# Single swaps in a nanobody against an alphaproteobacterial ATPase

The target is an ATPase from Alphaproteobacteria, possibly just one domain of it.

Target sequence: MSDEFPEGPFAGPRGGALEGDPVRKSQELMRRNLTKRFYKDVTVELRDEGHVVLLDGRQVKTPGKVTLALPDARLAEAVAAEWRAQKTHIDPGVMHLTRIVNSGIEAVPAKHAEVADDIAGYAGTDLLCYRAQSPERLVLQQARHWDPVLAWAEETFGARFILAGGVMHVAQPPHSLEAIRAAVRAYDSLHLAALHTATTLTGSVLLALALTQGHLTPDAVWAAAFVDENWNAELWGADAEALQTRALKRQEFDAAAFVLGIG

Starting nanobody, numbered sequentially rather than by an antibody scheme: EVQLVESGGGLVQPGRSLTLSCAASGFVVELHAVGWYRQAPGKQRELVAAITDGEIKYIDSVRGRFTISRDNAKNSIYLQMNSLRPEDTALYYCARGNRDDYDLSRPTYWGQGTQVTVSS

Folding the sequences together gives this model.
């Protein structure tokens, strides 16, 4: 048998988001092209390049044909567990650790500074800086979840932020933005890939850094990221499709949090 | 700052092809959900195609005719439009959301658009 497959299950984007709109329905039809599961046994071995995942003795590779080799056995076993959990087809859409690791091995090292700057750029538009002006209960809920994180960022990085109402853009102090950039640039490629995922899922590099540095638990970060949505659910009732989408995204967030907890 | 710049639109005959390009700056395209939208005269903007790390999506009316792709080295995304029909006439936009969740129903960042006109 070949040691690799020409097309790999992660060659190009695959999987789907579930939503209540026409785009979601047509996307469900597109999923029919998933790769059939071709392996029985998934093992982890330590080799010269690190901990590798083996499918019937053959090394897993990234979409770009780089060996998926990891510095930590716990991470390698968690990735292996994703491959073991696949059923009749390999579904990259639920293999969140594998996707983060692929990015950390392949995409991020070649573009480390660009990825760090992408992440740090969220500080200029951070969720936590855009405050409701009414009703007062929402204002207080935002303050309860978000003010402690801003205080922590000032204490930890010397980064002070200016609050804005609604959708108005406010330029943030350059020294605060530089402090966040420096903090983000210090992470290695694997952590940076996970930090990017946490940042994009929450809309906040400050929440992602608070997670990474142990200031907040994953639950606390997730609650802070969804203050506005939880407020709307209290007023109008929960939208079942929105909750399903959020639960799927929570799985990706938990994968990022797991990676950020290693090392 | 995030910027998206579309190009490649034009006037073409039915059944012909066009390739649209979107040059992105201020973010790494490979790591975000990005998509193409279109707005026909008198209609609302609609998603046409989206590409993420794990997924490509199309609306039914373009499936099999349009292909979204990206070039990570150029930080760009593309829409290859084959077998064009008069109903594909629209202003085409490249877009990205602020919070990436594979759902581009409410993108935050838009380009200025490139016009595609399919007419005999």
């Amino acid at each position: 048998m070949s040691d690799e497959f020409p097309e790999g299950p992660f060659a190009g984007p695959r999987g789907g988001a579930l939503e209540g709109d026409p785009v979601r329905k047509s996307q469900e039809l597109m999923r029919r092209n998933l790769t059939k599961r071709f392996y029985k046994d998934v093992t982890v071995e330590l080799r010269d390049e690190g901990h590798v995942v083996l499918l019937d003795g053959r090394q897993v590779k990234t979409p770009g044909k780089v060996t998926l080799a990891l510095p930590d056995a716990r991470l390698a076993e968690a990735v292996a567990a994703e491959w073991r959990a696949q059923k009749t087809h390999i579904d990259p859409g639920v293999m969140h650790l594998t996707r983060i690791v692929n990015s950390g091995i392949e995409a991020v090292p070649a573009k480390h500074a660009e990825v760090a700057d992408d992440i740090a750029g969220y500080a200029g538009t951070d969720l936590l800086c855009y405050r409701a002006q009414s009703p007062e209960r929402l204002v207080l809920q935002q303050a309860r979840h978000w003010d402690p994180v801003l205080a922590w960022a000032e204490e930890t990085f010397g980064a002070r932020f200016i609050l804005a109402g609604g959708v108005m853009h406010v330029a943030q102090p350059p020294h605060s933005l530089e402090a966040i950039r420096a903090a983000v640039r210090a992470y290695d490629s694997l952590h940076l890939a996970a930090l990017h995922t946490a940042t994009t899922l929450t809309g906040s590099v400050l929440l992602a850094l608070a997670l990474t540095q142990g200031h907040l638990t994953p639950d606390a970060v997730w609650a802070a990221a969804f203050v506005d949505e939880n407020w709307n659910a209290e007023l109008w009732g929960a939208d079942a499709e929105a909750l399903q989408t959020r639960a799927l995204k929570r799985q990706e967030f938990d994968a990022a949090a797991f990676v950020l907890g290693i090392g | 700052e995030v910027q998206l710049v579309e190009s490649g639109g034009g006037l073409v005959q039915p059944g012909r092809s066009l390739t649209l390009s979107c040059a992105a700056s201020g973010f790494v395209v490979e790591l975000h959900a990005v998509g193409w939208y279109r707005q026909a005269p008198g209609k609302q903007r609609e998603l046409v195609a989206a590409i993420t790390d794990g997924e490509i999506k199309y609306i039914d009316s373009v499936r099999g005719r349009f292909t979204i792709s990206r070039d990570n080295a150029k930080n760009s995304i593309y829409l290859q439009m084959n077998s064009l029909r008069p109903e594909d006439t629209a202003l085409y936009y490249c877009a990205r959301g602020n919070r990436d969740d594979y759902d581009l129903s409410r993108p935050t960042y838009w380009g200025q658009g490139t016009q595609v006109t399919v007419s005999s």

Nothing here has been measured: every structure and every effect on binding is a model's prediction.

## Mutant 1: R99->K

Binder R99, in CDR3, rests against target L201 and T202, hydrogen-bonds to the backbone of T202 and A225, and forms a salt bridge with E229. Once lysine is introduced, the nanobody is predicted to become a far weaker binder, so the start remains the running best.

The mutant cannot be placed reliably on the target. Lysine keeps the charge, which suggests that arginine's flat tip, with its several hydrogen-bond donors, also matters.

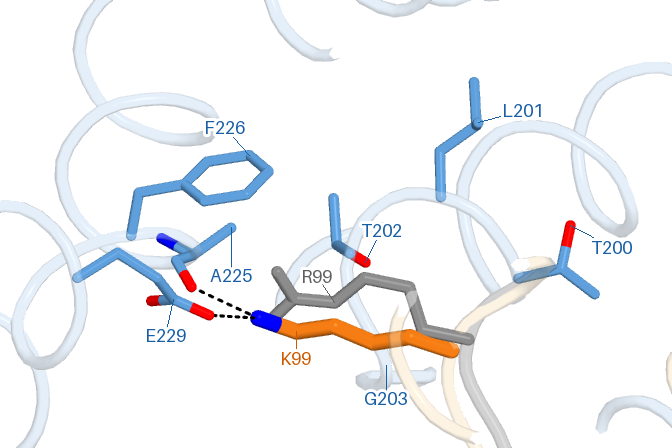
Binder R99->K, with the old side chain in gray, the new one in orange and target residues, including T202, A225 and E229, in blue. Here and below, any dashes link polar atoms that lie close in one sampled model; the text follows the consensus of the predictions, so the two can differ.

## Mutant 2: L31->N

Binder L31, in CDR1, lies against target V115 and H196. With L31->N, the binder's predicted hold on the target loosens greatly.

No dependable binding arrangement emerges. Asparagine is close to leucine in size but polar, so the likely loss is hydrophobic packing.

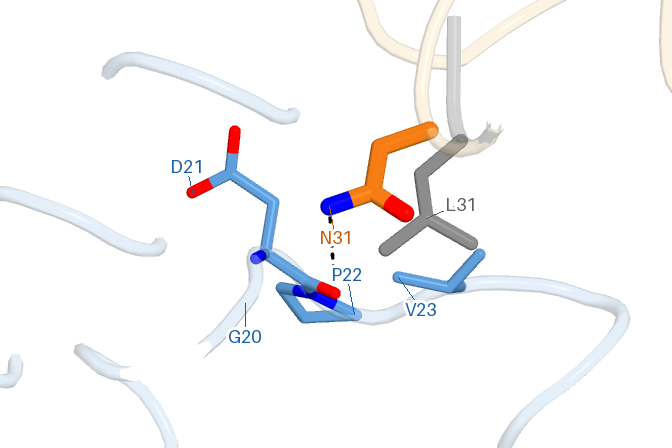
Binder L31->N, with the old binder laid onto the new pose and target G20, D21, P22 and V23 drawn.

## Mutant 3: R99->T

Threonine now replaces binder R99, the arginine that reaches target T202, A225 and E229. Following this swap, the modelled complex is much less stable.

The binder's placement is again uncertain. A short, neutral side chain presumably cannot span the same backbone groups, and it offers E229 no opposite charge.

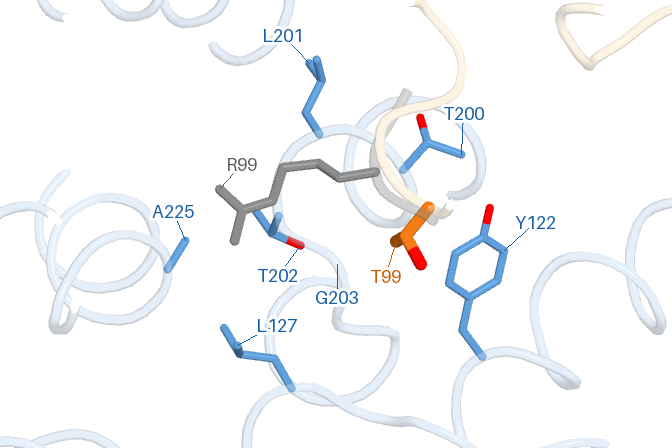
Binder R99->T, shown with target Y122, L201, T202 and A225.

## Mutant 4: K57->Y

Binder K57, in CDR2, has no lasting contact with the target. Modelled in the complex, the K57->Y variant is a stronger binder, and it becomes the running best.

Y57 lies against target P22 and S26, the binder shifts, and its E55 meets target M30. Aromatic rings often stack well on proline, so added packing is a plausible reason.

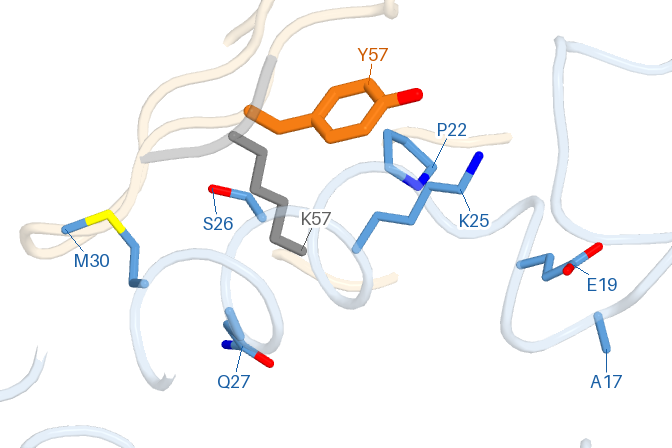
Binder K57->Y, shown with target P22, S26 and M30.

## Mutant 5: L31->R

This swap puts arginine in place of binder L31, the partner of target V115 and H196. Predicted binding after the swap is sharply reduced.

The model settles on no trustworthy pose. Both a neutral polar residue and a long charged one fare badly here, consistent with a site that prefers a compact hydrophobic group.

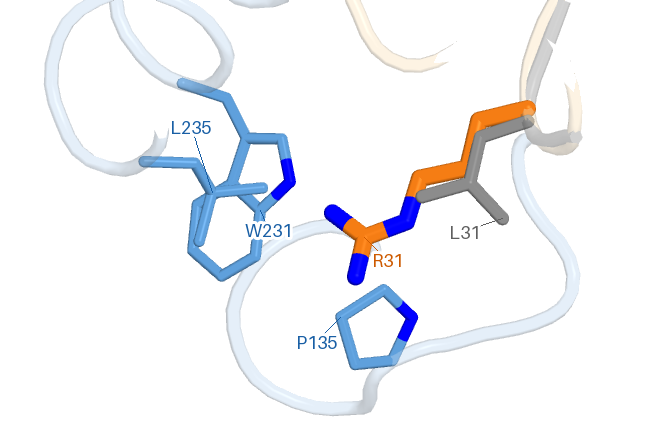
Binder L31->R, with the old binder superimposed on the new pose and target P135, W231 and L235 drawn.

## Mutant 6: D101->S

Binder D101, in CDR3, touches target K249 in the starting design but has no steady partner in the running best. With D101->S, the binder ranks below the running best in predicted binding.

Serine finds no partner either. Elsewhere, binder E55 trades target M30 for G16, and binder Y57 loses target S26. The effect may be indirect, since contacts at position 101 do not explain it.

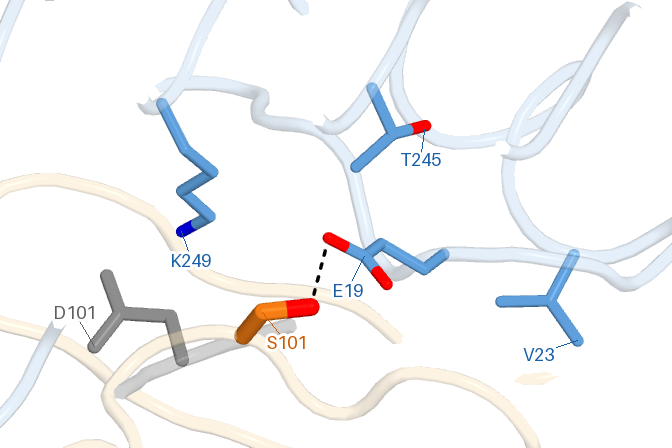
Binder D101->S, shown with target E19, V23, T245 and K249.

## Mutant 7: L104->Q

Binder L104, also in CDR3, makes no persistent target contact. Once glutamine is introduced, the nanobody is expected to bind more weakly.

Q104 also stays unengaged, but the pose moves. Binder D101 and Y102 reach target F226 and E229, respectively, while binder R96 loses its hydrogen bond to target Y122. Leucine may help support the loop's shape.

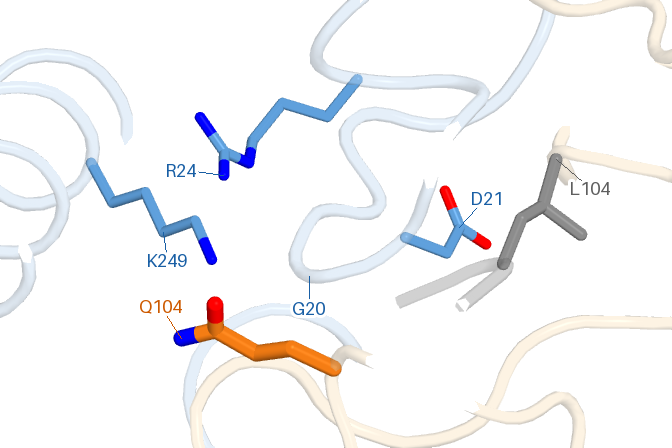
Binder L104->Q, with the old binder laid onto the new pose and target D21, R24 and K249 drawn.

## Mutant 8: P107->E

Binder P107, late in CDR3, has no regular partner on the target. With P107->E, the computed hold on the target loosens.

Glutamate only grazes target T125. As the binder shifts, its D100 gains a backbone hydrogen bond to target K249, and its Y57 leaves target S26. Proline restricts the backbone, so losing that stiffness may outweigh the new contacts.

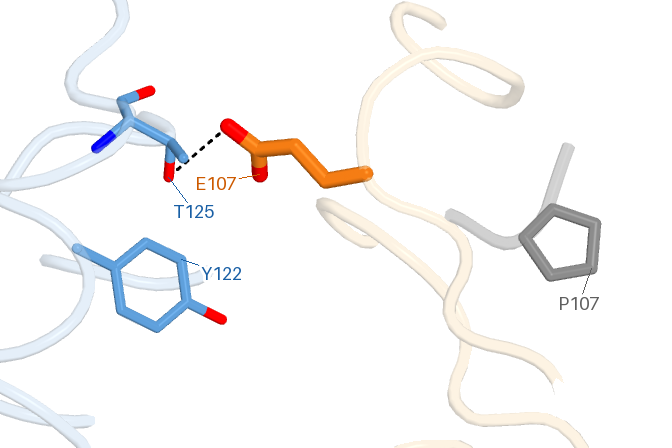
Binder P107->E, with the old binder overlaid on the new pose and target Y122 and T125 drawn.

## Mutant 9: R99->L

In the running best, binder R99 touches target T202 and G203, bonds to the backbone of T202 and A225, and pairs with E229. Following R99->L, the complex is predicted to be far less stable.

Leucine leans on target Y122 instead, the pose changes, and binder N98 loses its backbone hydrogen bond to that tyrosine. Together with lysine and threonine, this suggests that the site needs arginine's combination of reach, charge and hydrogen bonding.

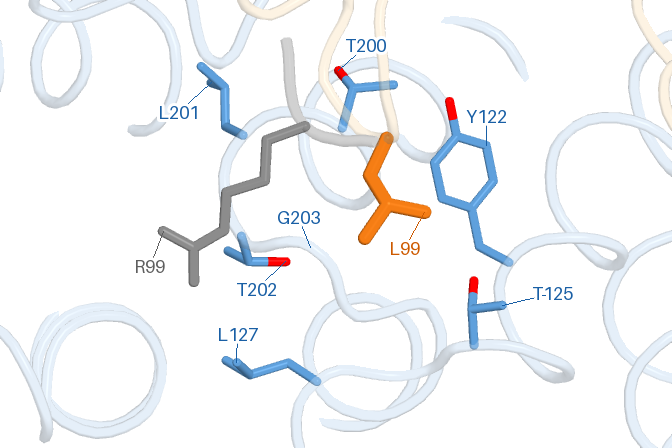
Binder R99->L, shown with target Y122, T202 and G203.

## Mutant 10: G54->V

Binder G54, in CDR2, just brushes target M30. The G54->V variant is modelled as a stronger binder, so the running best now carries both V54 and Y57.

Valine nestles against the target's P92 and R99. The pose adjusts, and binder E30 gains a salt bridge with target K111. The branched side chain probably fills space that glycine leaves empty, though the new charge pair may also contribute.

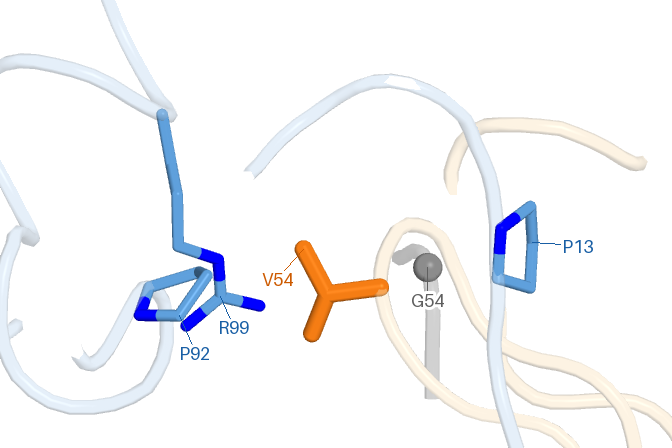
Binder G54->V, shown with target P13, P92 and R99.

## Mutant 11: I56->E

Binder I56, in CDR2, lies along target P13, R14 and G15, with a backbone-to-backbone hydrogen bond to R14. Predicted binding after I56->E is essentially unchanged, and the swap is not kept.

Glutamate retains only the P13 contact. The contacts do not explain why losing the others costs so little.

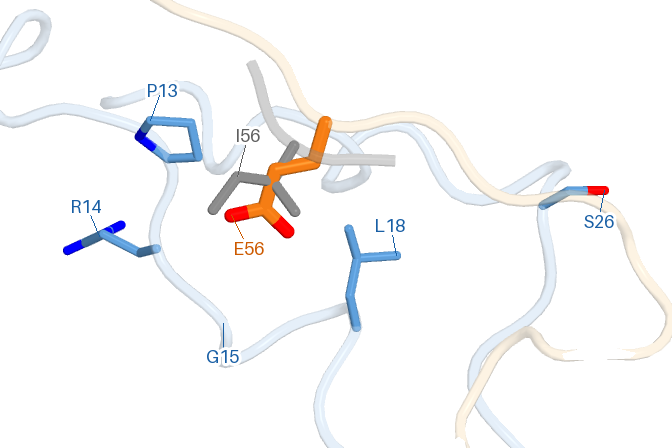
Binder I56->E, shown with target P13, R14 and G15.

## Mutant 12: N98->K

Binder N98, in CDR3, makes a backbone hydrogen bond to target Y122. With N98->K, the binder is predicted to rank alongside the running best, which keeps asparagine.

Lysine preserves that bond, lies against target Y122 and T125, and hydrogen-bonds to T125's side chain and backbone. Binder R99 adds packing with target A225 and F226, while binder Y102 leaves target K249 and bonds to target R99. The cost of ordering and desolvating a flexible lysine may cancel these gains.

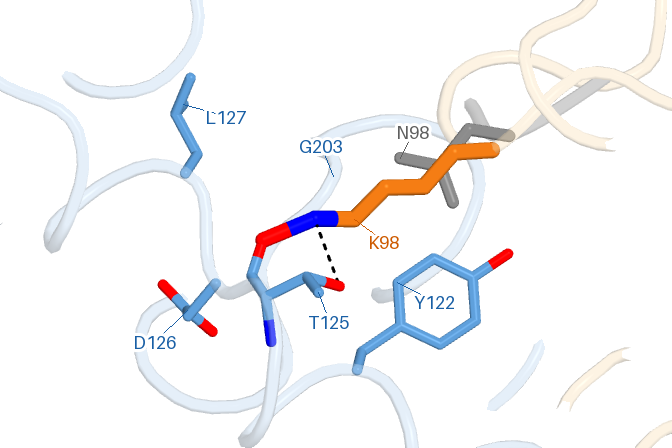
Binder N98->K, shown with target Y122, T125 and D126.

## Mutant 13: E55->W

Binder E55, in CDR2, only skims target P13 and R14. Once tryptophan is introduced, the modelled binding is neither appreciably tighter nor weaker, and glutamate stays.

The large ring meets target V23, S26, Q27 and M30. Binder V54 also reaches M30, while binder E30 loses target A107. The extra packing may be offset by the adjustments needed to accommodate it.

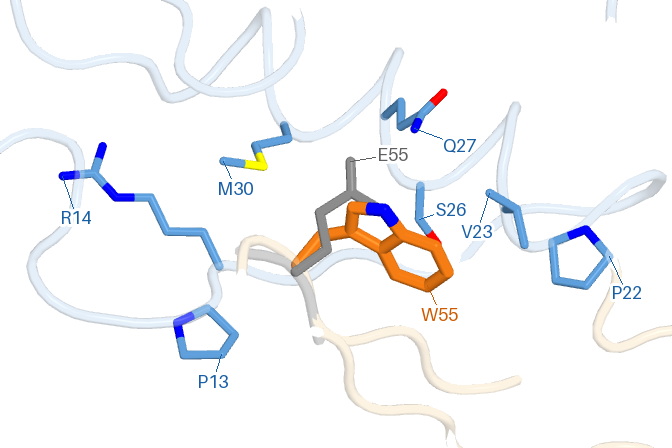
Binder E55->W, shown with target V23, S26, Q27 and M30.

## Mutant 14: I56->T

Threonine replaces binder I56, which runs beside target P13, R14 and G15. With I56->T, the predicted hold on the target is about the same, so isoleucine remains.

In a shifted pose, threonine still touches target P13, and its backbone bonds to that of G15 instead of R14. As with glutamate, keeping the P13 contact may be enough.

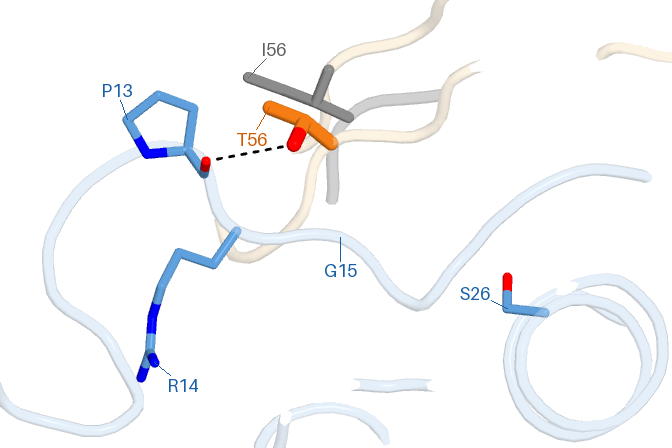
Binder I56->T, shown with target P13, R14, G15 and S26.

## The best design and what the target wants

The best design combines K57->Y and G54->V, and it ranks far above the start in predicted binding.

Final sequence: EVQLVESGGGLVQPGRSLTLSCAASGFVVELHAVGWYRQAPGKQRELVAAITDVEIYYIDSVRGRFTISRDNAKNSIYLQMNSLRPEDTALYYCARGNRDDYDLSRPTYWGQGTQVTVSS

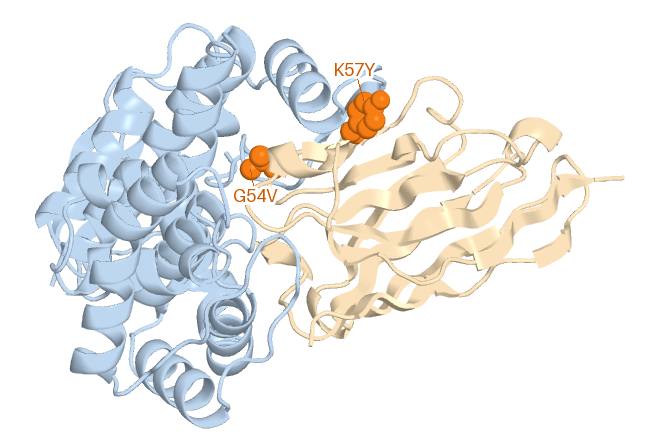
The final complex, with the target in pale blue, the binder in pale orange and the side chains from G54->V and K57->Y as orange spheres.

The final interface is modelled with confidence and uses all three CDRs. In CDR1, the predictions favor a hydrophobic leucine at binder position 31, against target V115 and H196. Its neighbor H32 hydrogen-bonds to target D118 and H196, though no swap tests that role. In CDR3, they favor arginine at binder position 99, which in the final model touches target T202 and G203 and bonds to the backbone of A225. In CDR2, they favor a small hydrophobic side chain at 54, against target P92 and R99, and an aromatic one at 57, against target L18 and P22.

Binder positions 55, 56 and 98 tolerate the swaps tried, but added contacts at 55 and 98 bring no predicted gain. The predictions argue against polar or charged residues at binder position 31 and against replacing binder R99, even with lysine. They also favor keeping binder D101, L104 and P107, where swaps carry a cost even though these residues lack a steady hold on the target.